Student: The target is a four helix bundle protein from the PVC group.

Target sequence: MNTFEDLECYMLARKLRKEVSLFCKTLPREEEYRLKDQIIRSSRSITANIAEGYGRHHHQENIQFCRTARGSLTETLEHLNVALDEEYLTAEVYGTLRVLLEDAWKVLNGYISYLKRCAANGVPDN

Starting binder: MTDEERLEELERKRDEVTRRLKEELPGVDADAVFSGAGDDDDDDDEPAISEELLEAFASVFFVR

The two are predicted to dock like this:
């Protein structure tokens, strides 16, 4: 069965979610209910919204969930910026995560445009 | 295929879609498609494109 798991934007966002989760294990205990909680929530919201949008019947609903996922991507970037500023991340590790995030961002933007074009071309919802 | 090779392939696919959009729809800012510039929740009116270009688009977004 082909699912949202076959979407490139989902695969990239899932990889980002995994890498962020691994990073969060290194955060000091004082951040457990602060930065750690924020990053985990935002990074999980990316993949959750992509999956939920895919499960919607109409392209316009799917697009709106993808826009919400895009917002969660930028929120995750801000949390990584905080991690960099607090010196929880080296510039090297931050750069690696940022490249992955930017690739997910680009593919997700393209997916949104693709869905808009499907709607314009009269491609059936599903 | 390595993650690096996969990301390079995705970039080539994005570049090809951008090039074809410029050819088919010269009034559309094709360079903004993957950057998200100008995507407004209230402004979703996009022109239709050829089925061939739509298929090329799809190749960027689905593993196949």
């Amino acid at each position: 069965m082909n699912t949202f798991e076959d979407l490139e934007c989902y695969m990239l966002a899932r990889k980002l979610r995994k890498e962020v989760s691994l990073f969060c294990k290194t955060l000091p205990r004082e951040e457990e209910y602060r930065l750690k909680d924020q990053i985990i929530r935002s990074s999980r919201s990316i993949t959750a919204n992509i999956a939920e949008g895919y499960g919607r019947h109409h392209h316009q609903e799917n697009i709106q969930f993808c826009r919400t996922a895009r917002g969660s991507l930028t929120e995750t970037l801000e949390h990584l910026n905080v991690a960099l500023d607090e010196e929880y991340l080296t510039a090297e590790v931050y750069g690696t995560l940022r490249v992955l995030l930017e690739d997910a961002w680009k593919v997700l933007n393209g997916y949104i445009s693709y869905l808009k074009r499907c709607a314009a071309n009269g491609v059936p919802d599903n | 295929m390595t993650d690096e090779e996969r990301l390079e392939e995705l970039e080539r696919k994005r570049d090809e879609v951008t090039r074809r959009l410029k050819e088919e729809l010269p009034g559309v800012d094709a360079d903004a498609v993957f950057s998200g510039a100008g995507d407004d929740d209230d402004d979703d009116d996009e022109p239709a494109i050829s089925e061939e270009l739509l298929e090329a688009f799809a190749s960027v977004f689905f593993v196949r």

Tutor: All structures and outcomes here come from comparing computed predictions, not from measurements.

Student: The first trial swaps binder residue D39 for asparagine. Does D39N favour or disfavour binding?

Tutor: It is predicted to do neither. The starting binder has no reliable placement on the target, and the new N39, in a loop, finds no steady partner. The starting design remains the running best.

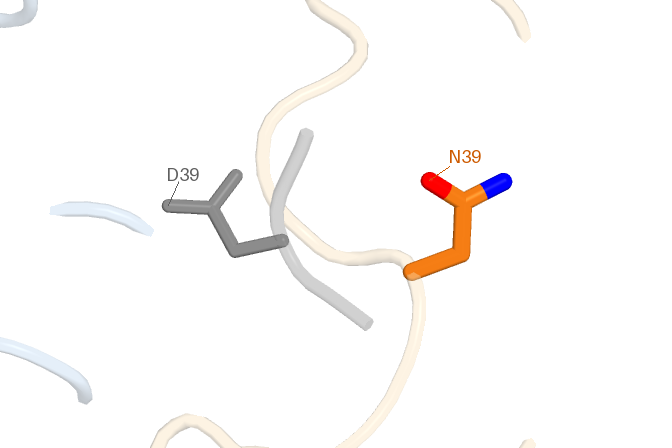
Binder swap D39N, with the old binder laid onto the new pose, the old side chain gray and the new one orange; target residues, blue in close-ups, are too distant to draw. Throughout, dashed lines are the polar contacts of just the one model drawn; the description keeps to bonds found in a majority of the models.

Student: With F61M, is binding stronger or weaker?

Tutor: Stronger, in the prediction. The binder now takes a definite pose, with M61 in its third helix resting against target G110, Y111 and Y114 and forming a backbone-to-backbone hydrogen bond with target E8. Flexible methionine may fit where a rigid ring cannot. F61M is carried forward.

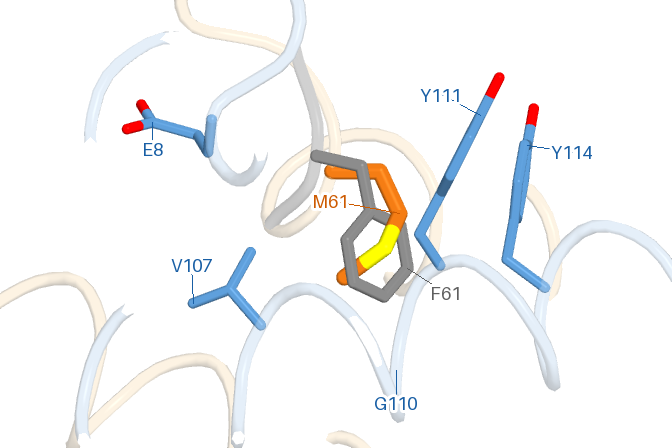
Binder swap F61M, with target E8, V107, G110, Y111 and Y114.

Student: Does M61Y show enhanced affinity over the running best?

Tutor: No, predicted affinity is diminished. Methionine lies against target G110, Y111 and Y114, whereas tyrosine leaves the pose uncertain, as phenylalanine does. A ring seems less suited to this spot, and M61 stays.

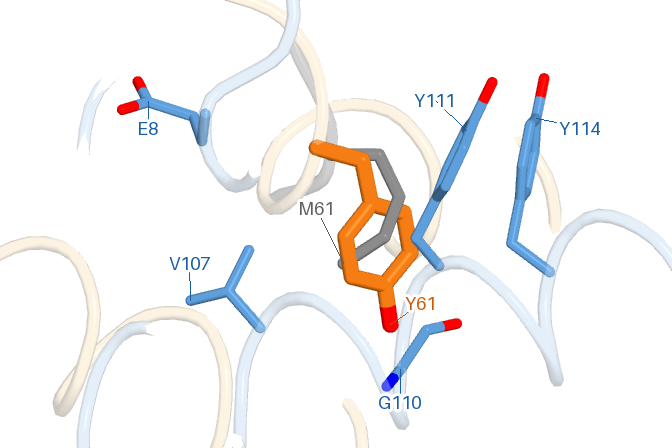
Binder swap M61Y, with target E8, V107, G110, Y111 and Y114.

Student: Is the version with F34M and V60K a better binder?

Tutor: No, it is predicted to be far poorer. In the running best, F34 in the binder's second helix sits against target K106 and G110, while binder V60 grazes target E8 and V107. The variant has no dependable pose. Losing the ring or adding a charge could be responsible, and this trial cannot separate them.

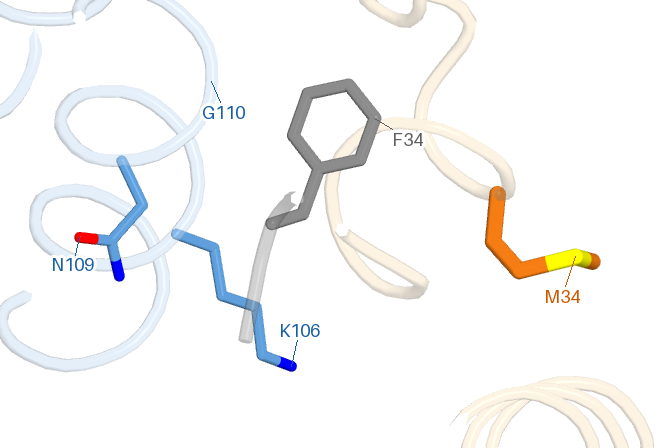
Binder swap F34M laid onto the earlier design's pose, with target K106, N109 and G110.

Student: After L10P and L21Y, does the binder hold the target more or less avidly?

Tutor: Less avidly, the prediction suggests. Both lie in the binder's first helix. Y21 gains packing and a hydrogen bond with target R117, which leucine only brushes, but P10 loses most of L10's contact with target E8. Binder R6 also loses its salt bridge to E8, and binder E46 and V63 come away from target K116 and D6. Proline may disturb the helix, though its effect is not isolated.

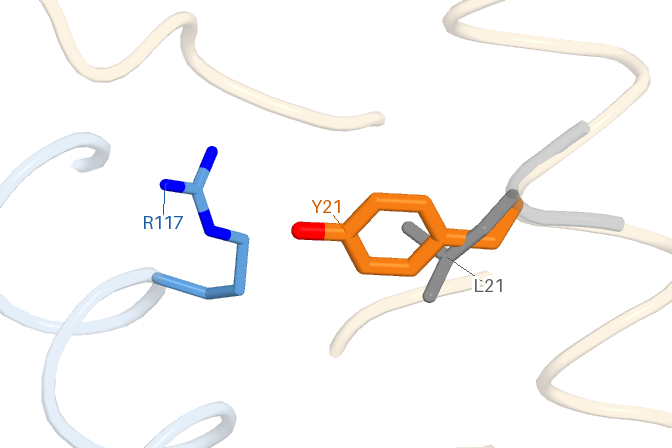
Binder swap L21Y, with target R117.

Student: Does E46P favour or disfavour binding?

Tutor: Neither, as modelled. E46, in the binder's loop, leans on target K116 and forms a salt bridge with target R117. Proline lies against both but has no charge, and binder D39 loses its salt bridges to target R67 and R70. The contacts don't explain why these losses cost so little. The swap is not kept.

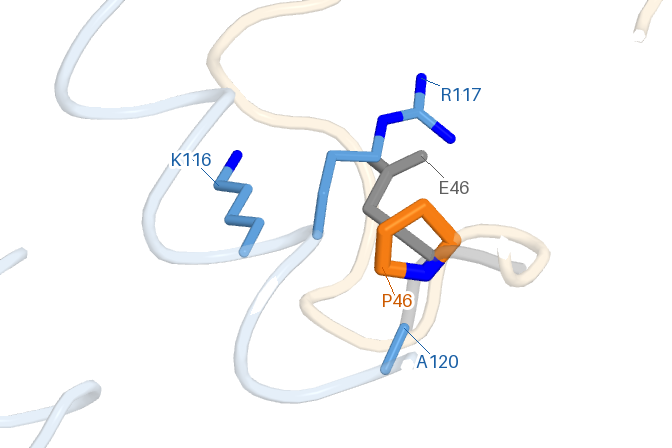
Binder swap E46P, with target K116, R117 and A120.

Student: Which word fits binding with L7Q and E46Q, stronger or weaker?

Tutor: Neither; it is computed to be about equal. Binder L7 skims target L12 and D103, while Q7 hydrogen-bonds to D103. Q46 still touches target K116 but gives up the salt bridge to target R117. Elsewhere, binder D43 gains salt bridges with target R67 and K116, and binder A48 leaves target N121. Gains and losses may cancel, and neither swap is kept.

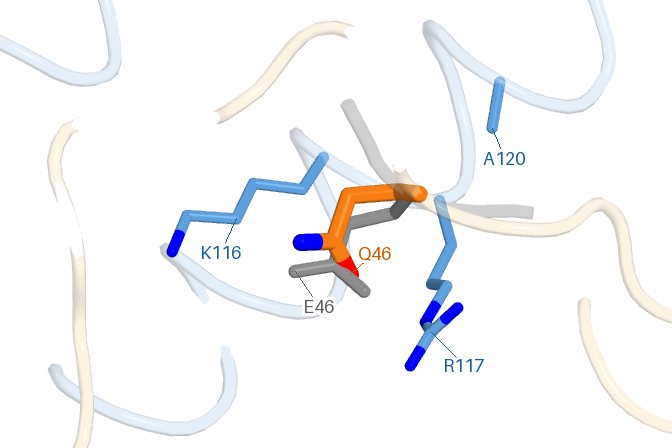
Binder swap E46Q, with target K116, R117 and A120.

Student: Do F34Q and F62K together enhance affinity?

Tutor: No, expected affinity is greatly diminished. Binder F34 covers target K106 and G110, and binder F62 meets target D6, L7 and Y114. With polar side chains replacing both rings, no clear pose emerges. Lost hydrophobic packing is a plausible cause, but neither swap can be singled out.

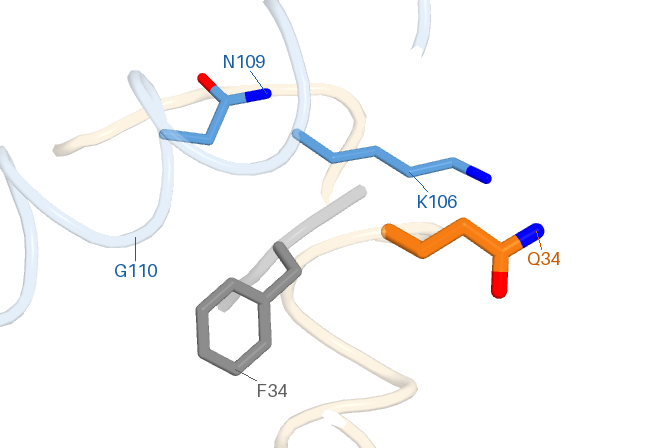
Binder swap F34Q laid onto the earlier design's pose, with target K106, N109 and G110.

Student: Does combining F34M with M61Y give a better binder than the running best?

Tutor: No, a poorer one by prediction. M34 only just reaches target K106 and G110, where phenylalanine makes fuller contact. Y61 has a defined pose in this pairing, keeping methionine's contacts and adding target V107. Binder D40 and D43 gain polar contacts, but binder F57 loses target G110, and binder P47 loses its hydrogen bond to target R117. Thinner packing around G110 may outweigh the gains.

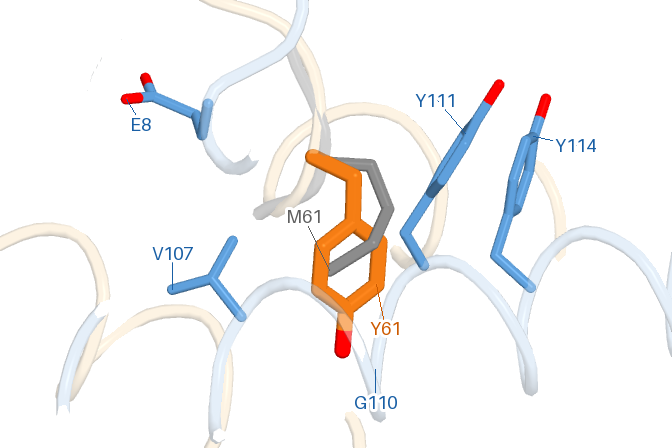
Binder swap M61Y, with target E8, V107, G110, Y111 and Y114.

Student: After A48V and I49V, is binding more or less avid?

Tutor: Apparently neither; modelled binding looks unchanged. Like isoleucine, V49 rests on target R117 and makes a backbone hydrogen bond with target N121. A48 sits against that same asparagine, whereas V48 merely brushes it and target A120, and binder P47 loses its hydrogen bond to R117. Valine seems to preserve what matters at 49, but the running best still carries only F61M.

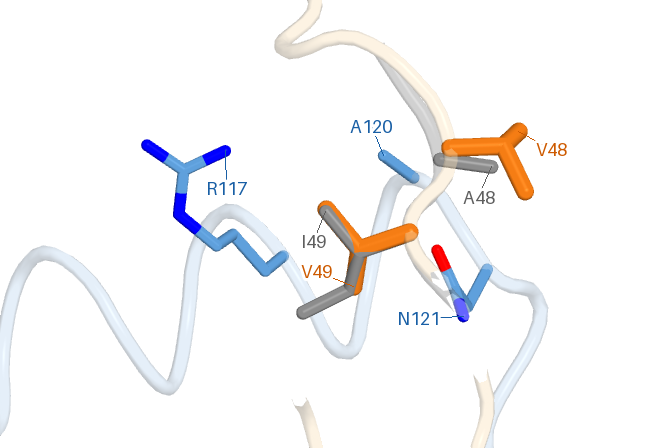
Binder swaps I49V and A48V, with target R117, A120 and N121.

Student: Is V60R favourable or unfavourable for binding?

Tutor: Unfavourable, according to the prediction. Valine lightly touches target E8 and V107, and arginine forms a salt bridge with E8. However, binder R6 loses its own bridge to E8, and binder D39 and V63 lose packing against target R70 and D6. The new arginine may simply displace an existing partner while unsettling other contacts.

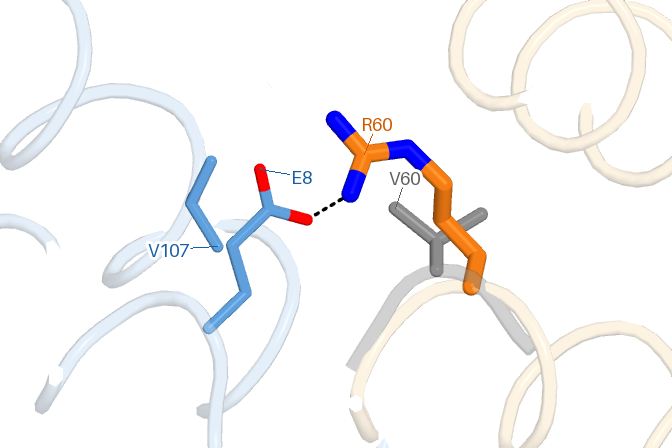
Binder swap V60R, with target E8 and V107.

Student: Is the F34W variant's binding stronger or weaker?

Tutor: Much stronger, as predicted. Tryptophan keeps phenylalanine's packing against target K106 and G110 and adds a backbone hydrogen bond with target N109. Binder V33 and D40 gain backbone hydrogen bonds with target G110 and R67 respectively, and binder L10 now meets target V107. Glycine has no side chain, so G110 probably leaves a shallow hollow that the broader ring covers well. F34W joins F61M in the running best.

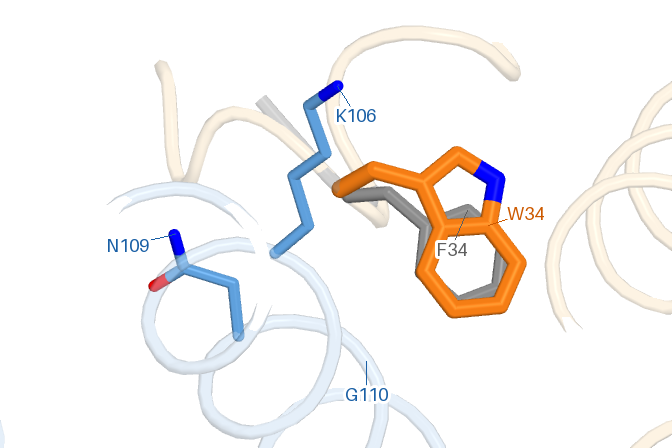
Binder swap F34W, with target K106, N109 and G110.

Student: Does G38D enhance affinity over that running best?

Tutor: No, computed affinity is comparable. The loop glycine has no steady partner, while aspartate hydrogen-bonds to target S113. Binder D43 gains a salt bridge with target K116, but binder V33 loses its backbone bond with target G110. It looks like an even trade, and G38 stays.

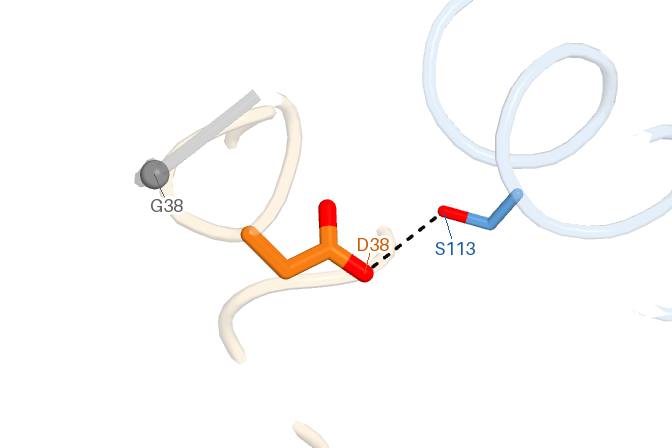
Binder swap G38D, with target S113.

Student: Is the I49T version a better binder?

Tutor: No, the prediction makes it far poorer. I49 lies against target R117 and has a backbone hydrogen bond with target N121; with threonine, the binder's placement becomes uncertain. Valine is tolerated here alongside A48V and is nearly threonine's shape, so the polar hydroxyl is a likelier problem than the smaller size.

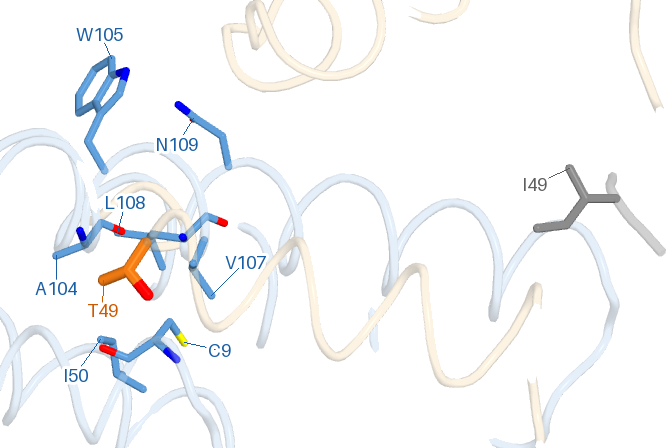
Binder swap I49T laid onto the earlier design's pose, with target residues including W105, V107, L108 and N109.

Student: After S50L, does the binder bind more or less avidly?

Tutor: Less avidly, it seems from the modelling. The loop serine makes slight contact with target N121, and leucine finds no lasting partner. A hydrophobic side chain left in solvent may be unhelpful, but the contacts explain little here.

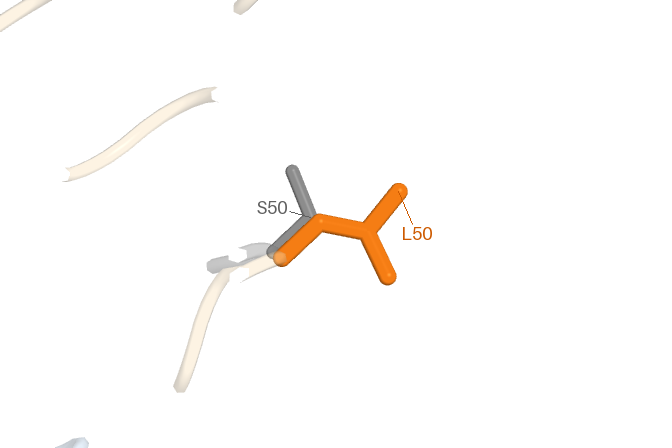
Binder swap S50L, with no target residue close enough to draw.

Student: Does S35Y favour or disfavour binding?

Tutor: It is predicted to disfavour binding strongly. Binder S35 makes backbone hydrogen bonds with target W105 and N109, and tyrosine exchanges them for packing against target K106. Binder V33 loses its bond to target G110, while binder L10 and D39 lose packing with target V107 and R70. A bulky ring beside W34 may keep the binder's second helix from sitting close.

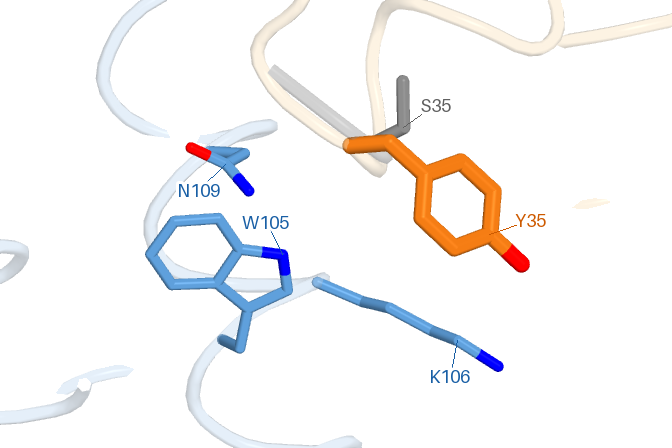
Binder swap S35Y, with target W105, K106 and N109.

Student: Stronger or weaker with D43Q?

Tutor: Neither; predicted binding is about equal. In the running best, this loop aspartate only grazes target R67 and K116, and glutamine grazes K116 alone. Its charge appears to contribute little, and the swap is not kept.

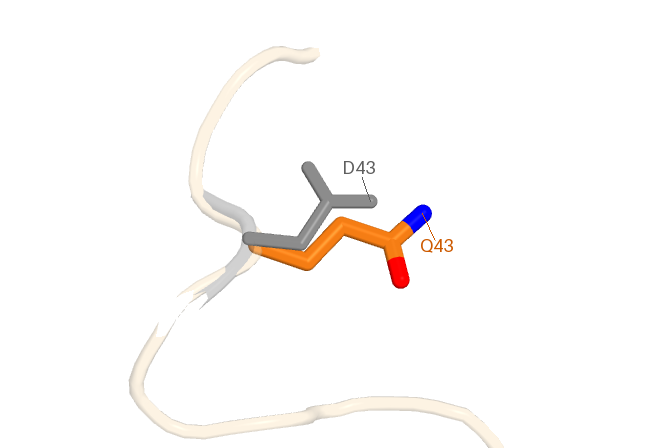
Binder swap D43Q, with no target residue close enough to draw.

Student: Does the D41E variant show enhanced affinity?

Tutor: No, modelled affinity is comparable. D41 has a salt bridge and a backbone hydrogen bond with target R67. The longer glutamate simply rests against that arginine, and binder D40 loses its hydrogen bond to it too. This acidic loop seems to tolerate some rearrangement. D41 stays.

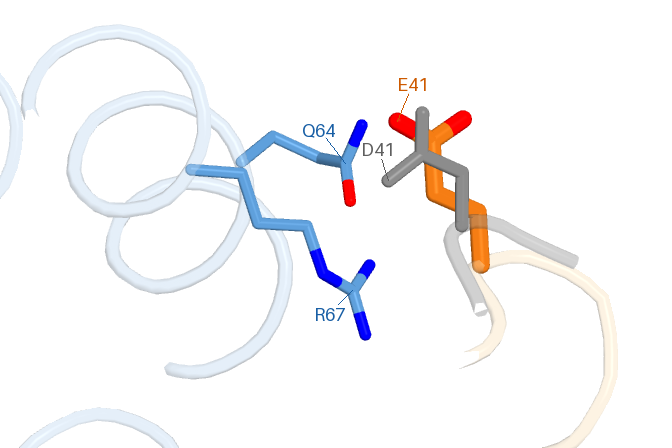
Binder swap D41E, with target Q64 and R67.

Student: Is the version with D3E and R14M a better binder than the running best?

Tutor: Yes, it is predicted to be the better binder. Both positions are in the binder's first helix. E3 keeps aspartate's salt bridge with target K15. R14 puts a positive charge near target K106, also positive, whereas neutral M14 lightly touches target K106 and V107. Binder L10 loses its packing with V107. Relief of repulsion is a reasonable explanation, although neither swap is tested alone. Both are carried forward.

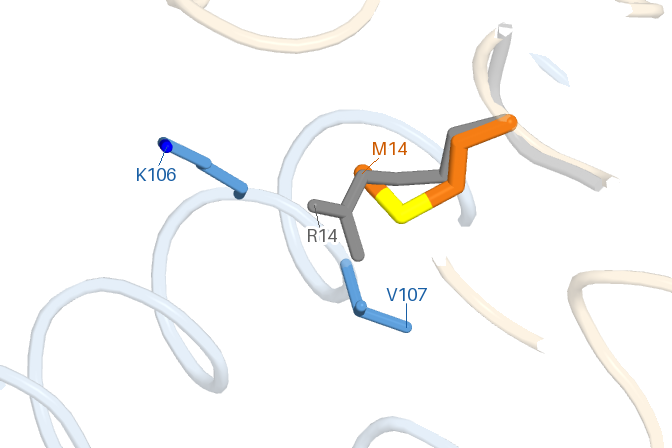
Binder swap R14M, with target K106 and V107.

Student: Which design is best overall?

Tutor: The one carrying D3E, R14M, F34W and F61M. Its interface is confidently modelled, and it is predicted to bind far better than the start.

Final binder: MTEEERLEELERKMDEVTRRLKEELPGVDADAVWSGAGDDDDDDDEPAISEELLEAFASVMFVR

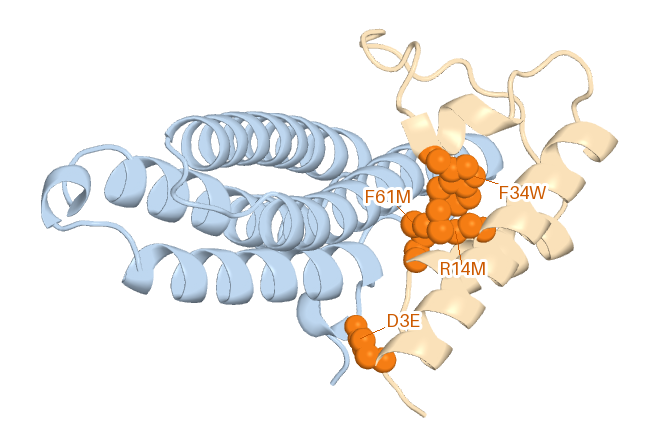
The whole final complex, with the target pale blue, the binder pale orange and side chains that differ from the start as orange spheres.

Student: What does this target want from a binder?

Tutor: The predictions favour hydrophobic cover along the target helix running through K106, G110, Y114 and R117. On the binder, that means a broad tryptophan at 34, a flexible methionine at 61 and a nonpolar branched residue at 49, with a small serine at 35 leaving room for backbone hydrogen bonds. Binder L54, F57, A58 and F62 complete the packing around target Y114, though none is tested alone.

Around that core, the favoured design has complementary charges: binder E3 with target K15, binder R6 with target E8, and binder D39 and E46 with the target's basic R67, R70, K116 and R117. Individual swaps in that acidic loop change little, while a neutral residue at binder 14 may help near target K106.

The predictions argue against phenylalanine or tyrosine at binder 61, bulk at 35, a polar side chain at 49, leucine at 50 and a competing arginine at 60. Less certainly, since the evidence comes from paired swaps, they also discourage proline in the binder's first helix and removing its rings at 34 and 62.